The surface to keep in mind runs across helices, strands and loops of a general stress protein's FMN-binding split barrel domain. It is rich in acidic side chains, with lysines and aromatic rings among them. Our binder is an antibody Fv. Everything here, structures and binding outcomes alike, is predicted by computer rather than measured.

Here is the target: MNQKESYNKLFELIEKNDIAMMTTIQDSKLVSRPMSYQDVDTSGDIWFMSTRTEKTEEIEKDNRVNLSFANKGYVSISGNAFIVNDNDKIKEYWSKGIEAFLKTNPEDPNVVLIKVVPESAEYWATDESVKTVVEGIKSLFSKEKGNREDSSLNESLNLK

And here is the starting design: VH: EVQLQQSGAELVRPGALVKLSCKASGFNIILFYIHWVKQRPEQGLEWIGWIDLVERKTIYDPRFRGKASITADTSSNTAYLQLSSLTSEDAAVYYCATSRRRGPAKLSYWGQGTTLTVSA VL: DIQMTQSPSSLFASLGGKVTITCKASQDIDKELAWFQHKPGKGPRLLIHYSSLLLPGIPSRFSGSGSGRDYSFSISNLEPEDIATYYCLQNYNGYTFGGGTKLEIK

Predicted structure:
């Protein structure tokens, strides 16, 4: 499987899951909670919406995170999280579901975004017995935007 | 930068078949739903349908079932709209547009449109 | 099948003025309504989603409001670049555009 095919398979597996377990570092311990992600953007960053809590304070102290998905395959993503206070992007990602869950409005100063910048991922497809590792996820997005040398980023999904 | 580049104008005869293309650059189409929209001046905008490349599923407005077929080729990052048994009612401008799979904003990026003329 | 009734079908307005366009849904669509600007020779541009939320880069002189079945869209401080046709879109169940409103500026 070439790198483009592995990348596409990774995001297929992510998109079949509604919930990620996000692991952060709290006082030298690893702590996890379920998170519903809002978007995988065109740069490959994964966006979550949250209120300011102990979780956001933990990220500001040590921004290393893991995202895991365990439905219809298994995915582990290692990367870094960033707290983003961007009102325009909060409005762009605002939905009926978020409004009902947070019981607030997009102008609430306590609402923030969490951006996870992936570095690497591992996945296990449900019909495969062998782990697949994807490295340099961000450089794949950068190369697709204008790098002729990386034509493999344009390889097809085999849709039937 | 996200761009959708559509194929050029088509002039076709009644009863023929045509296939329109929509090439994406600046993003991978697997992360999006790809929609097609028809526009006649006096009729406004009409949603035709969409393709989900993760679930490998297409949905059509009932008015376009049997008329339209939506496909895609991820290797070329291109979506297609095929129209069959063309009549004068099919003469229109056709747009492709995208929605992020998880994002709540719908039809956020659009192509420039393709003019289809049907003449005897 | 959700029907969208957009009014008026056309408007004339003066530079610097304000216009308001309405859309009424055949059922409650729970704010799942968007507004688009469409100029000839280009694809439509998404301005507002979820009834009132501006997309990044859209000027604040554009606004939307409403809930349930009744929605409105306004442009204040009209500029020449605002000459276009405007459409609402419901995305609560399927996708239905309103009939459009052609805006001309005198």
């Amino acid at each position: 499987m070439n790198q483009k095919e592995s990348y596409n398979k990774l995001f297929e597996l992510i998109e079949k899951n509604d919930i990620a377990m996000m692991t952060t570092i709290q006082d030298s311990k690893l702590v996890s909670r379920p998170m519903s992600y809002q978007d995988v953007d065109t740069s490959g960053d994964i966006w979550f919406m949250s209120t300011r809590t102990e979780k956001t304070e933990e990220i500001e102290k040590d921004n290393r995170v893991n995202l895991s998905f365990a439905n219809k395959g298994y995915v582990s993503i290692s990367g870094n999280a960033f707290i983003v206070n961007d009102n325009d992007k909060i409005k762009e990602y605002w939905s009926k579901g978020i409004e009902a869950f947070l019981k607030t409005n997009p102008e609430d100063p306590n609402v923030v975004l969490i951006k996870v910048v992936p570095e690497s991922a591992e996945y296990w497809a449900t019909d495969e017995s062998v782990k697949t590792v994807v490295e340099g996820i961000k450089s794949l997005f950068s190369k697709e935007k204008g790098n002729r040398e990386d034509s493999s980023l344009n390889e097809s999904l085999n849709l039937k | 930068e996200v761009q959708l580049q559509q194929s050029g104008a088509e002039l076709v005869r009644p009863g023929a078949l045509v296939k329109l293309s929509c090439k994406a650059s600046g993003f991978n189409i697997i992360l999006f739903y790809i929609h097609w929209v028809k526009q006649r001046p006096e009729q406004g905008l009409e949603w035709i349908g969409w393709i989900d490349l993760v679930e490998r599923k297409t949905i059509y407005d009932p008015r376009f079932r049997g008329k339209a077929s939506i496909t895609a080729d991820t290797s070329s990052n291109t979506a297609y709209l095929q129209l069959s048994s063309l009549t004068s009612e099919d003469a229109a401008v056709y747009y492709c547009a995208t929605s992020r799979r998880r994002g709540p904003a719908k039809l956020s990026y659009w192509g420039q449109g393709t003019t289809l003329t049907v003449s005897a | 099948d959700i029907q969208m009734t957009q009014s008026p079908s056309s408007l004339f307005a003066s530079l610097g003025g304000k216009v308001t366009i309405t859309c009424k849904a055949s059922q409650d669509i729970d704010k799942e309504l968007a507004w688009f600007q469409h100029k000839p020779g280009k694809g439509p541009r998404l301005l507002i989603h979820y009834s009132s939320l501006l997309l990044p880069g859209i000027p604040s002189r554009f606004s939307g409001s409403g809930s349930g079945r009744d929605y409105s869209f306004s442009i204040s401080n009209l500029e020449p670049e605002d000459i276009a046709t405007y459409y609402c879109l419901q995305n609560y169940n399927g996708y239905t555009f309103g009939g459009g409103t052609k805006l001309e500026i005198k």

Binder residues carry HC or LC, for heavy or light chain, and are numbered sequentially along each chain. Residues without that label are the target's. Each trial modifies the baseline, our best design so far, and is compared with it.

We begin with HC R101E/G103Q and LC Y50L. HC Arg101 forms a salt bridge with Glu15, HC Gly103 grazes Gln38, and LC Tyr50 lies against Trp94, Ser95, Lys96 and Glu99. Probably, these substitutions leave the binder binding far less tightly. No reliable complex emerges. Placing an acid beside Glu15 could be responsible, but we cannot separate the changes.

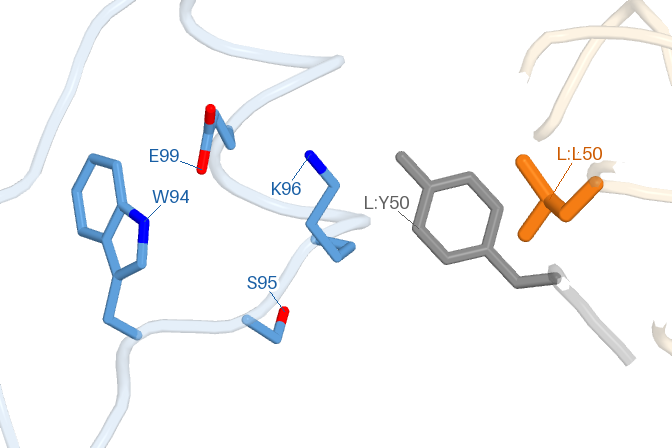
LC Y50L near Trp94, Ser95, Lys96 and Glu99, with the old side chain gray, the new one orange and target residues blue. Dashes in these pictures mark polar contacts in a single prediction; the description keeps to bonds found in a majority of the models.

Next come HC F27M/I30L and LC L53G. HC Phe27 touches Thr42, HC Ile30 meets Asn8 and Glu12, and LC Leu53 rests on Lys91 and Trp94. The predicted affinity falls. HC Leu30 keeps its partners, but HC Met27 and LC Gly53 find none, and LC His49 loses its backbone hydrogen bonds to Lys91 and Glu92. Reduced packing plausibly costs us.

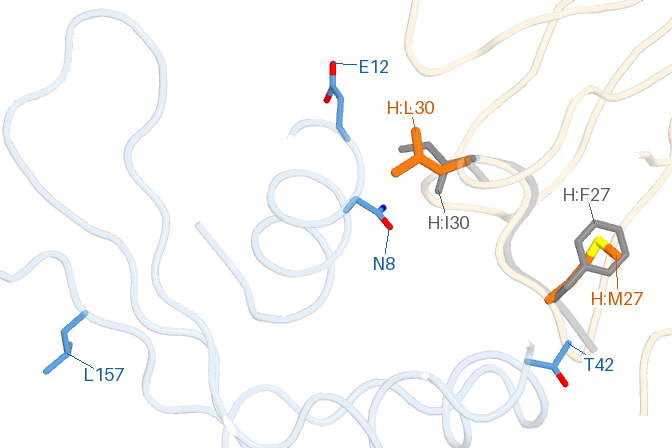
HC F27M/I30L with Asn8, Glu12, Thr42 and Leu157.

Now take HC L53K/A105R. HC Leu53 has no lasting contact, and HC Ala105 just reaches Glu92. In the model, the binder holds the target about as firmly. Neither new charge finds a partner, which may explain the indifference, although the salt bridge from HC Arg56 to Glu12 also disappears.

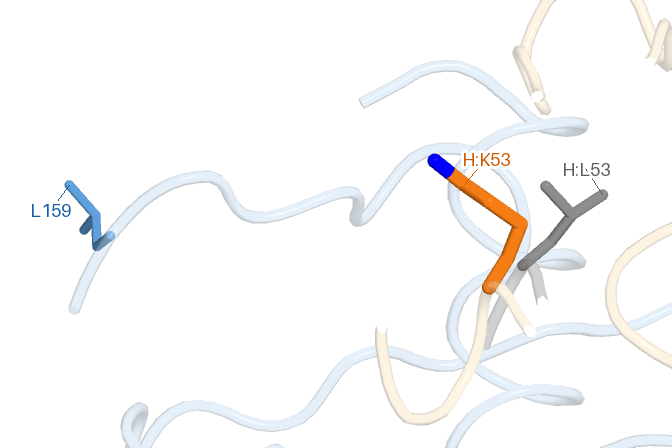
HC L53K with Leu159.

Over in the light chain, we try LC D30E/Y50I/P56V. LC Asp30 pairs with Lys96, LC Tyr50 covers the Trp94 stretch, and LC Pro56 touches Asp88 and Glu92. The binder is expected to bind much less tightly. LC Glu30 and LC Val56 keep those partners, while LC Ile50 retains only Trp94 and the binder shifts. Lost coverage may contribute, though nothing isolates it.

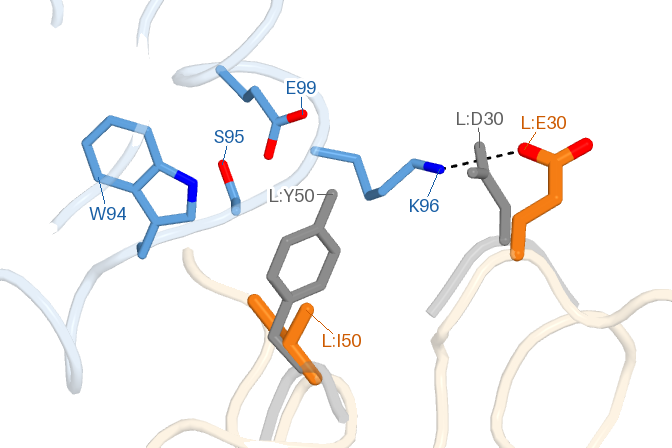
LC D30E/Y50I with Trp94, Ser95, Lys96 and Glu99.

Consider HC G26K/L31N/R102Q. HC Gly26 grazes Thr42, and HC Leu31 sits against Phe11 and Val40. HC Arg102 forms salt bridges with Glu15 and Asp18, plus hydrogen bonds to Tyr37 and nearby backbone. The predicted direction for binding is sharply downward. The model cannot place the binder with confidence, perhaps because a hydrophobic contact and a charged network go together.

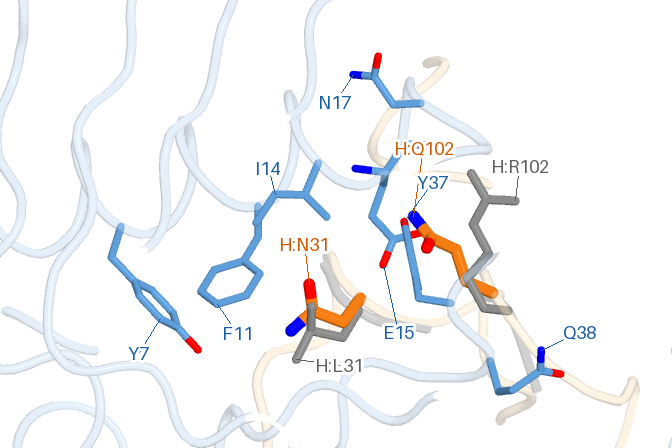
HC L31N/R102Q, laid onto the baseline's pose, near Phe11, Glu15, Asn17 and Tyr37.

Our next trial is HC R56Y/G103A/P104K. HC Arg56 pairs with Glu12 but sits near the like-charged Lys16. HC Gly103 skims Gln38, and HC Pro104 lies against Tyr93, Trp94 and Ser95. Probably, the binder binds about as tightly. HC Tyr56 hydrogen-bonds to Glu12 and leans on it, while the other new residues make no lasting contact. The proline's packing seems dispensable, at least in this combination.

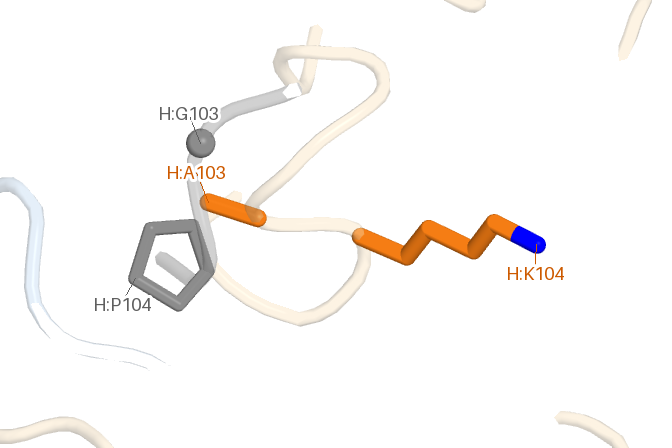
HC G103A/P104K, with the old binder laid onto the new pose and no target residue close enough to draw.

Then we have HC L31D/V54A and LC L55F. HC Leu31 contacts Phe11 and Val40, HC Val54 meets Glu12, Glu15 and Lys16, and LC Leu55 brushes Glu92. The computed affinity falls steeply, with no dependable binding arrangement. Again a polar residue replaces HC Leu31, and an aspartate should suit that oily patch poorly, though the other substitutions may share the blame.

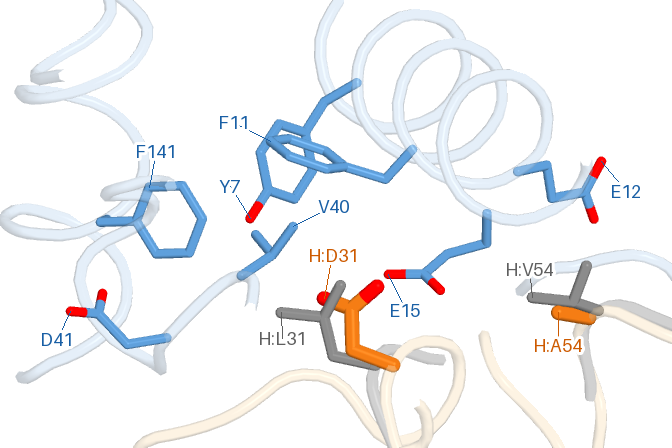
HC L31D/V54A, laid onto the baseline's pose, near Phe11, Glu12, Glu15 and Val40.

Here is a single substitution, HC N28T, where the asparagine hydrogen-bonds to Asn8. In the model, the binder holds the target more firmly, so this becomes the baseline. Threonine keeps the bond, while new ones link the HC Ser75 backbone to Lys4 and HC Arg102 to the Tyr37 backbone. Its compact, branched side chain may seat the loop better.

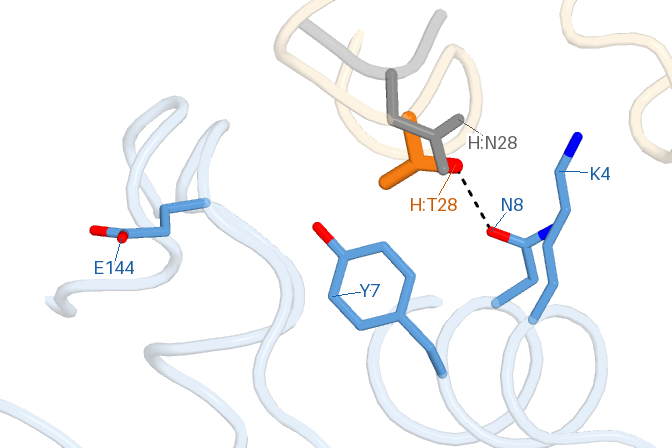
HC N28T with Lys4, Tyr7, Asn8 and Glu144.

Now we try LC Y50R, replacing a ring that here rests on Trp94 and Lys96. The binder is expected to bind less tightly. The arginine scarcely reaches Trp94, the binder shifts, and HC Pro104 loses Trp94 too. A flexible positive side chain probably covers this surface poorly, especially beside a lysine.

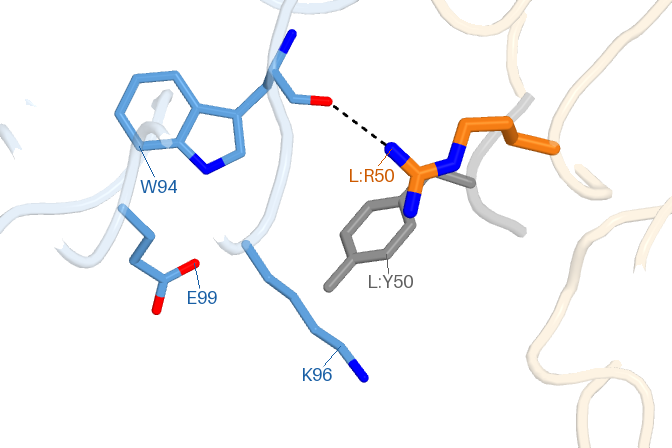
LC Y50R with Trp94, Lys96 and Glu99.

Next is HC G26A/G103N. HC Gly26 lightly touches Thr42, and HC Gly103 skims Gln38 and Asp39. The predicted direction is upward, and we carry both forward. HC Ala26 makes no lasting contact, but HC Asn103 hydrogen-bonds to the Trp94 backbone. The binder shifts, giving up packing against Thr42 and gaining a salt bridge from HC Lys106 to Glu92. These polar links may explain the gain, although neither substitution is tested alone.

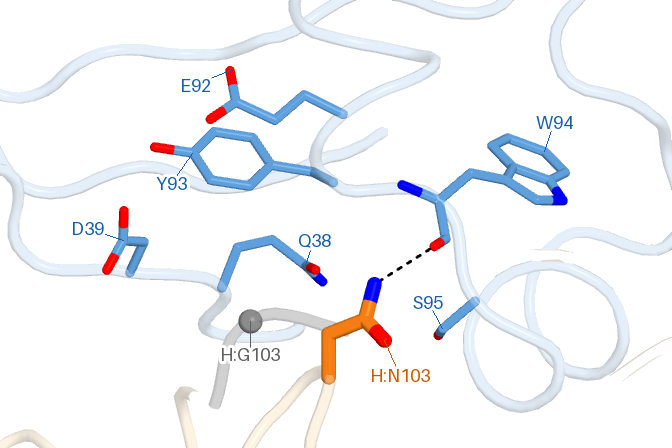
HC G103N among Gln38, Asp39, Glu92, Tyr93, Trp94 and Ser95.

Take HC R56N with LC H49R. HC Arg56 pairs with Glu12, and LC His49 hydrogen-bonds to the Lys91 backbone. Probably, the pair leaves the binder binding far less tightly. HC Asn56 loses contact, while LC Arg49 bonds to the backbone of Lys91, Glu92 and Trp94. Neighboring light-chain packing against Pro106 and Glu92 disappears. Since the Glu12 salt bridge has vanished harmlessly before, it is unlikely to be the whole explanation.

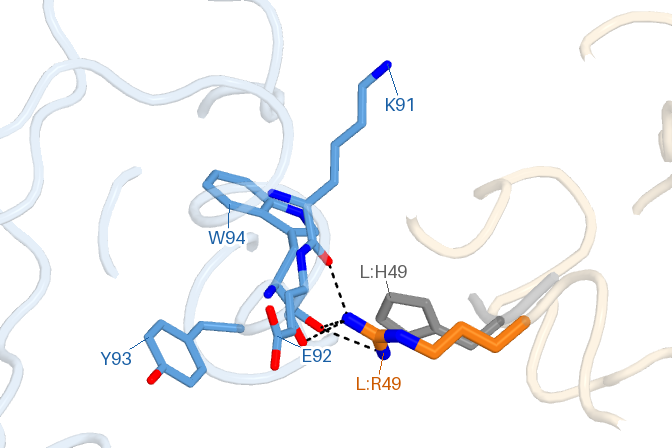
LC H49R with Lys91, Glu92, Tyr93 and Trp94.

We turn to HC T28N/R101G/N103H. HC Thr28 bonds to Asn8 and touches Phe11, HC Arg101 now only grazes Glu15, and HC Asn103 bonds to the Trp94 backbone. The predicted affinity falls sharply, and no convincing complex forms. We have reversed a favorable substitution, replaced a hydrogen-bonding residue and perhaps loosened the loop with glycine, and any of these could matter.

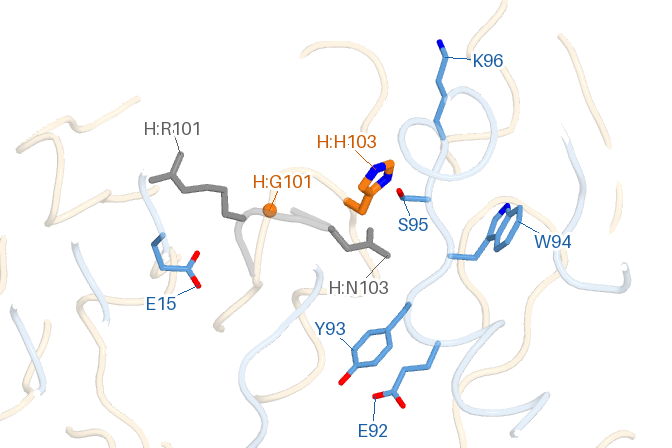
HC R101G/N103H, laid onto the baseline's pose, near Glu15, Glu92, Trp94 and Lys96.

Now consider LC L53P/Y92R. LC Leu53 contacts Lys91, Trp94 and Pro106, while LC Tyr92 brushes Lys96. In the model, the binder holds the target less firmly. The proline no longer reaches Pro106, and the arginine puts positive charge beside Lys96. Reduced packing and repulsion are both plausible causes.

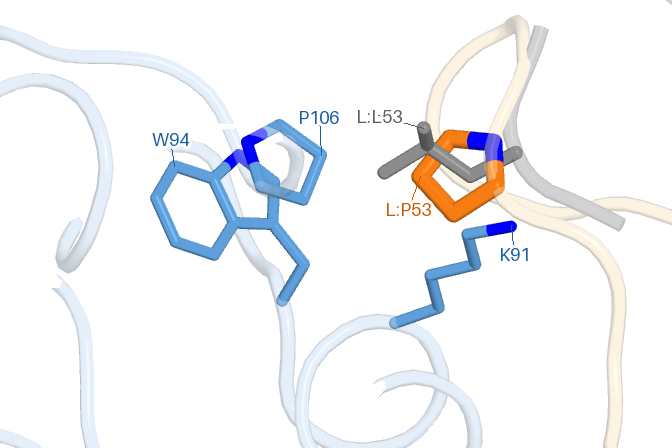
LC L53P with Lys91, Trp94 and Pro106.

Then come HC F27A/A105G and LC D30S. HC Phe27 now lies against Phe11 and Leu140, HC Ala105 has no lasting contact, and LC Asp30 pairs with Lys96. The binder is expected to bind more tightly, and all three join the baseline. HC Ala27 touches Leu140 and Phe141, and its backbone hydrogen-bonds to Lys4. HC Gly105 makes no contact, and LC Ser30 touches Lys96 without a salt bridge. Removing the ring may let the loop settle closer, but the credit belongs to the set.

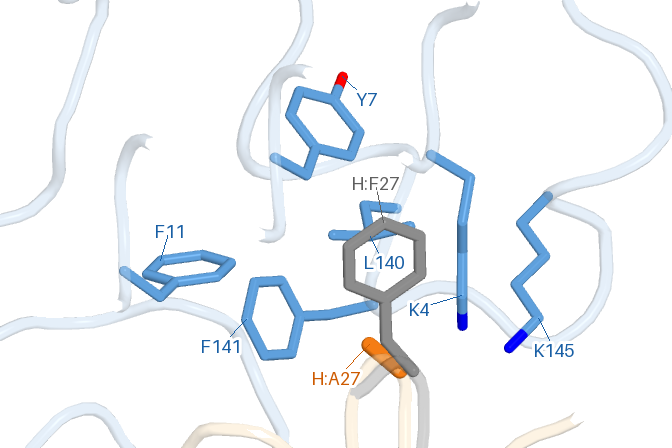
HC F27A with Lys4, Tyr7, Phe11, Leu140, Phe141 and Lys145.

With LC S30G, we trim the serine resting against Lys96. The predicted direction for binding is essentially flat, so we keep the serine. Glycine only grazes the lysine, suggesting that this contact contributes little.

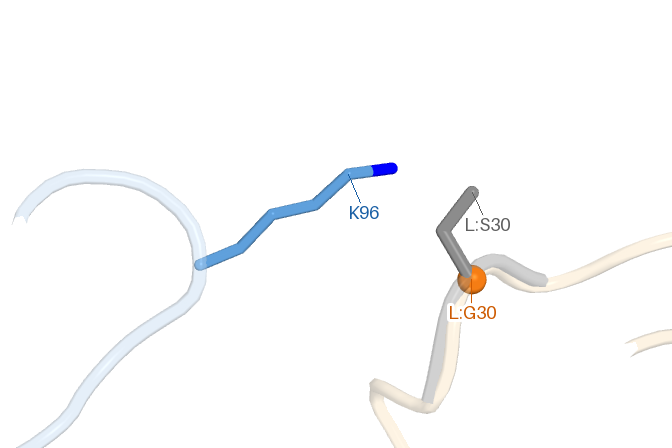
LC S30G beside Lys96.

Next we combine HC T28M and LC Y50I. HC Thr28 bonds to Asn8 and touches Phe11, while LC Tyr50 spans Trp94, Ser95 and Lys96 and hydrogen-bonds to Glu99. Probably, the binder binds about as tightly, and the baseline stands. Methionine trades the hydrogen bond for packing against Tyr7, Asn8 and Phe11, and isoleucine keeps Trp94 and Ser95. Gains may offset losses. Either way, LC Y50I can be tolerated, so we should not pin the earlier steep fall on it alone.

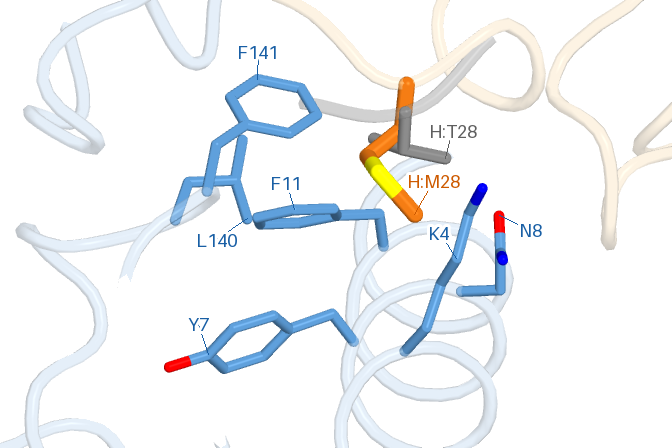
HC T28M with Lys4, Tyr7, Asn8, Phe11, Leu140 and Phe141.

Now try HC T28V/R101L. The threonine engages Asn8 and Phe11, and the arginine skims Glu15. The computed affinity falls. Valine touches Phe11, Leu140 and Phe141 but leaves Asn8, while leucine still grazes Glu15. Losing Asn8 altogether, which methionine avoids, may matter, as may losing positive charge near an acidic surface.

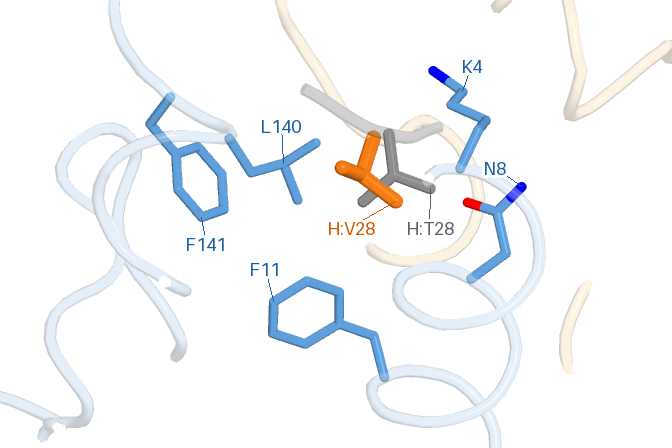
HC T28V with Lys4, Asn8, Phe11, Leu140 and Phe141.

Our best design therefore carries HC G26A/F27A/N28T/G103N/A105G and LC D30S. It is predicted to bind far better than the start, with a confidently modelled interface.

Here is its sequence: VH: EVQLQQSGAELVRPGALVKLSCKASAATIILFYIHWVKQRPEQGLEWIGWIDLVERKTIYDPRFRGKASITADTSSNTAYLQLSSLTSEDAAVYYCATSRRRNPGKLSYWGQGTTLTVSA VL: DIQMTQSPSSLFASLGGKVTITCKASQDISKELAWFQHKPGKGPRLLIHYSSLLLPGIPSRFSGSGSGRDYSFSISNLEPEDIATYYCLQNYNGYTFGGGTKLEIK

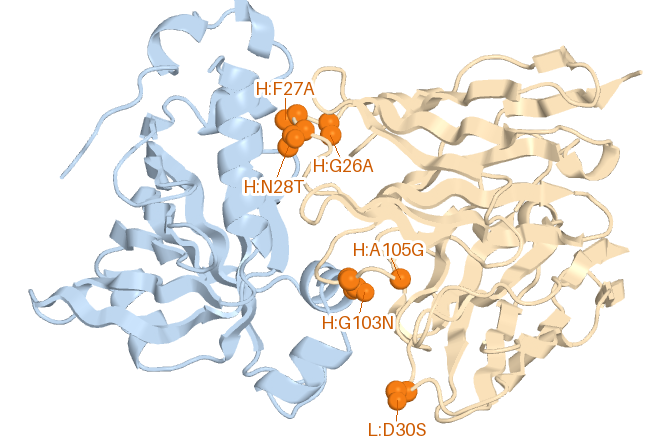
The whole final complex, target pale blue and binder pale orange, with side chains that differ from the start as orange spheres.

So what does this target want, remembering that most substitutions come in groups? Around Lys4, Asn8 and Phe11, the predictions favor a small residue at HC 27, threonine at HC 28 and a hydrophobic leucine at HC 31. Across the acidic patch, they favor keeping HC Arg100 at Asp39, HC Arg101 near Glu15 and HC Arg102 at Asp18, with HC Lys106 meeting Glu92. HC 56 appears to accept arginine or tyrosine against Glu12.

Around Trp94, they favor HC Asn103 and LC His49 for backbone hydrogen bonds, and LC Tyr50 and LC Leu53 for packing. LC 30 can be small and uncharged. They argue against polar residues at HC 31, against removing the HC 101 and HC 102 arginines, against glycine or proline at LC 53, and against adding positive charge beside Lys96.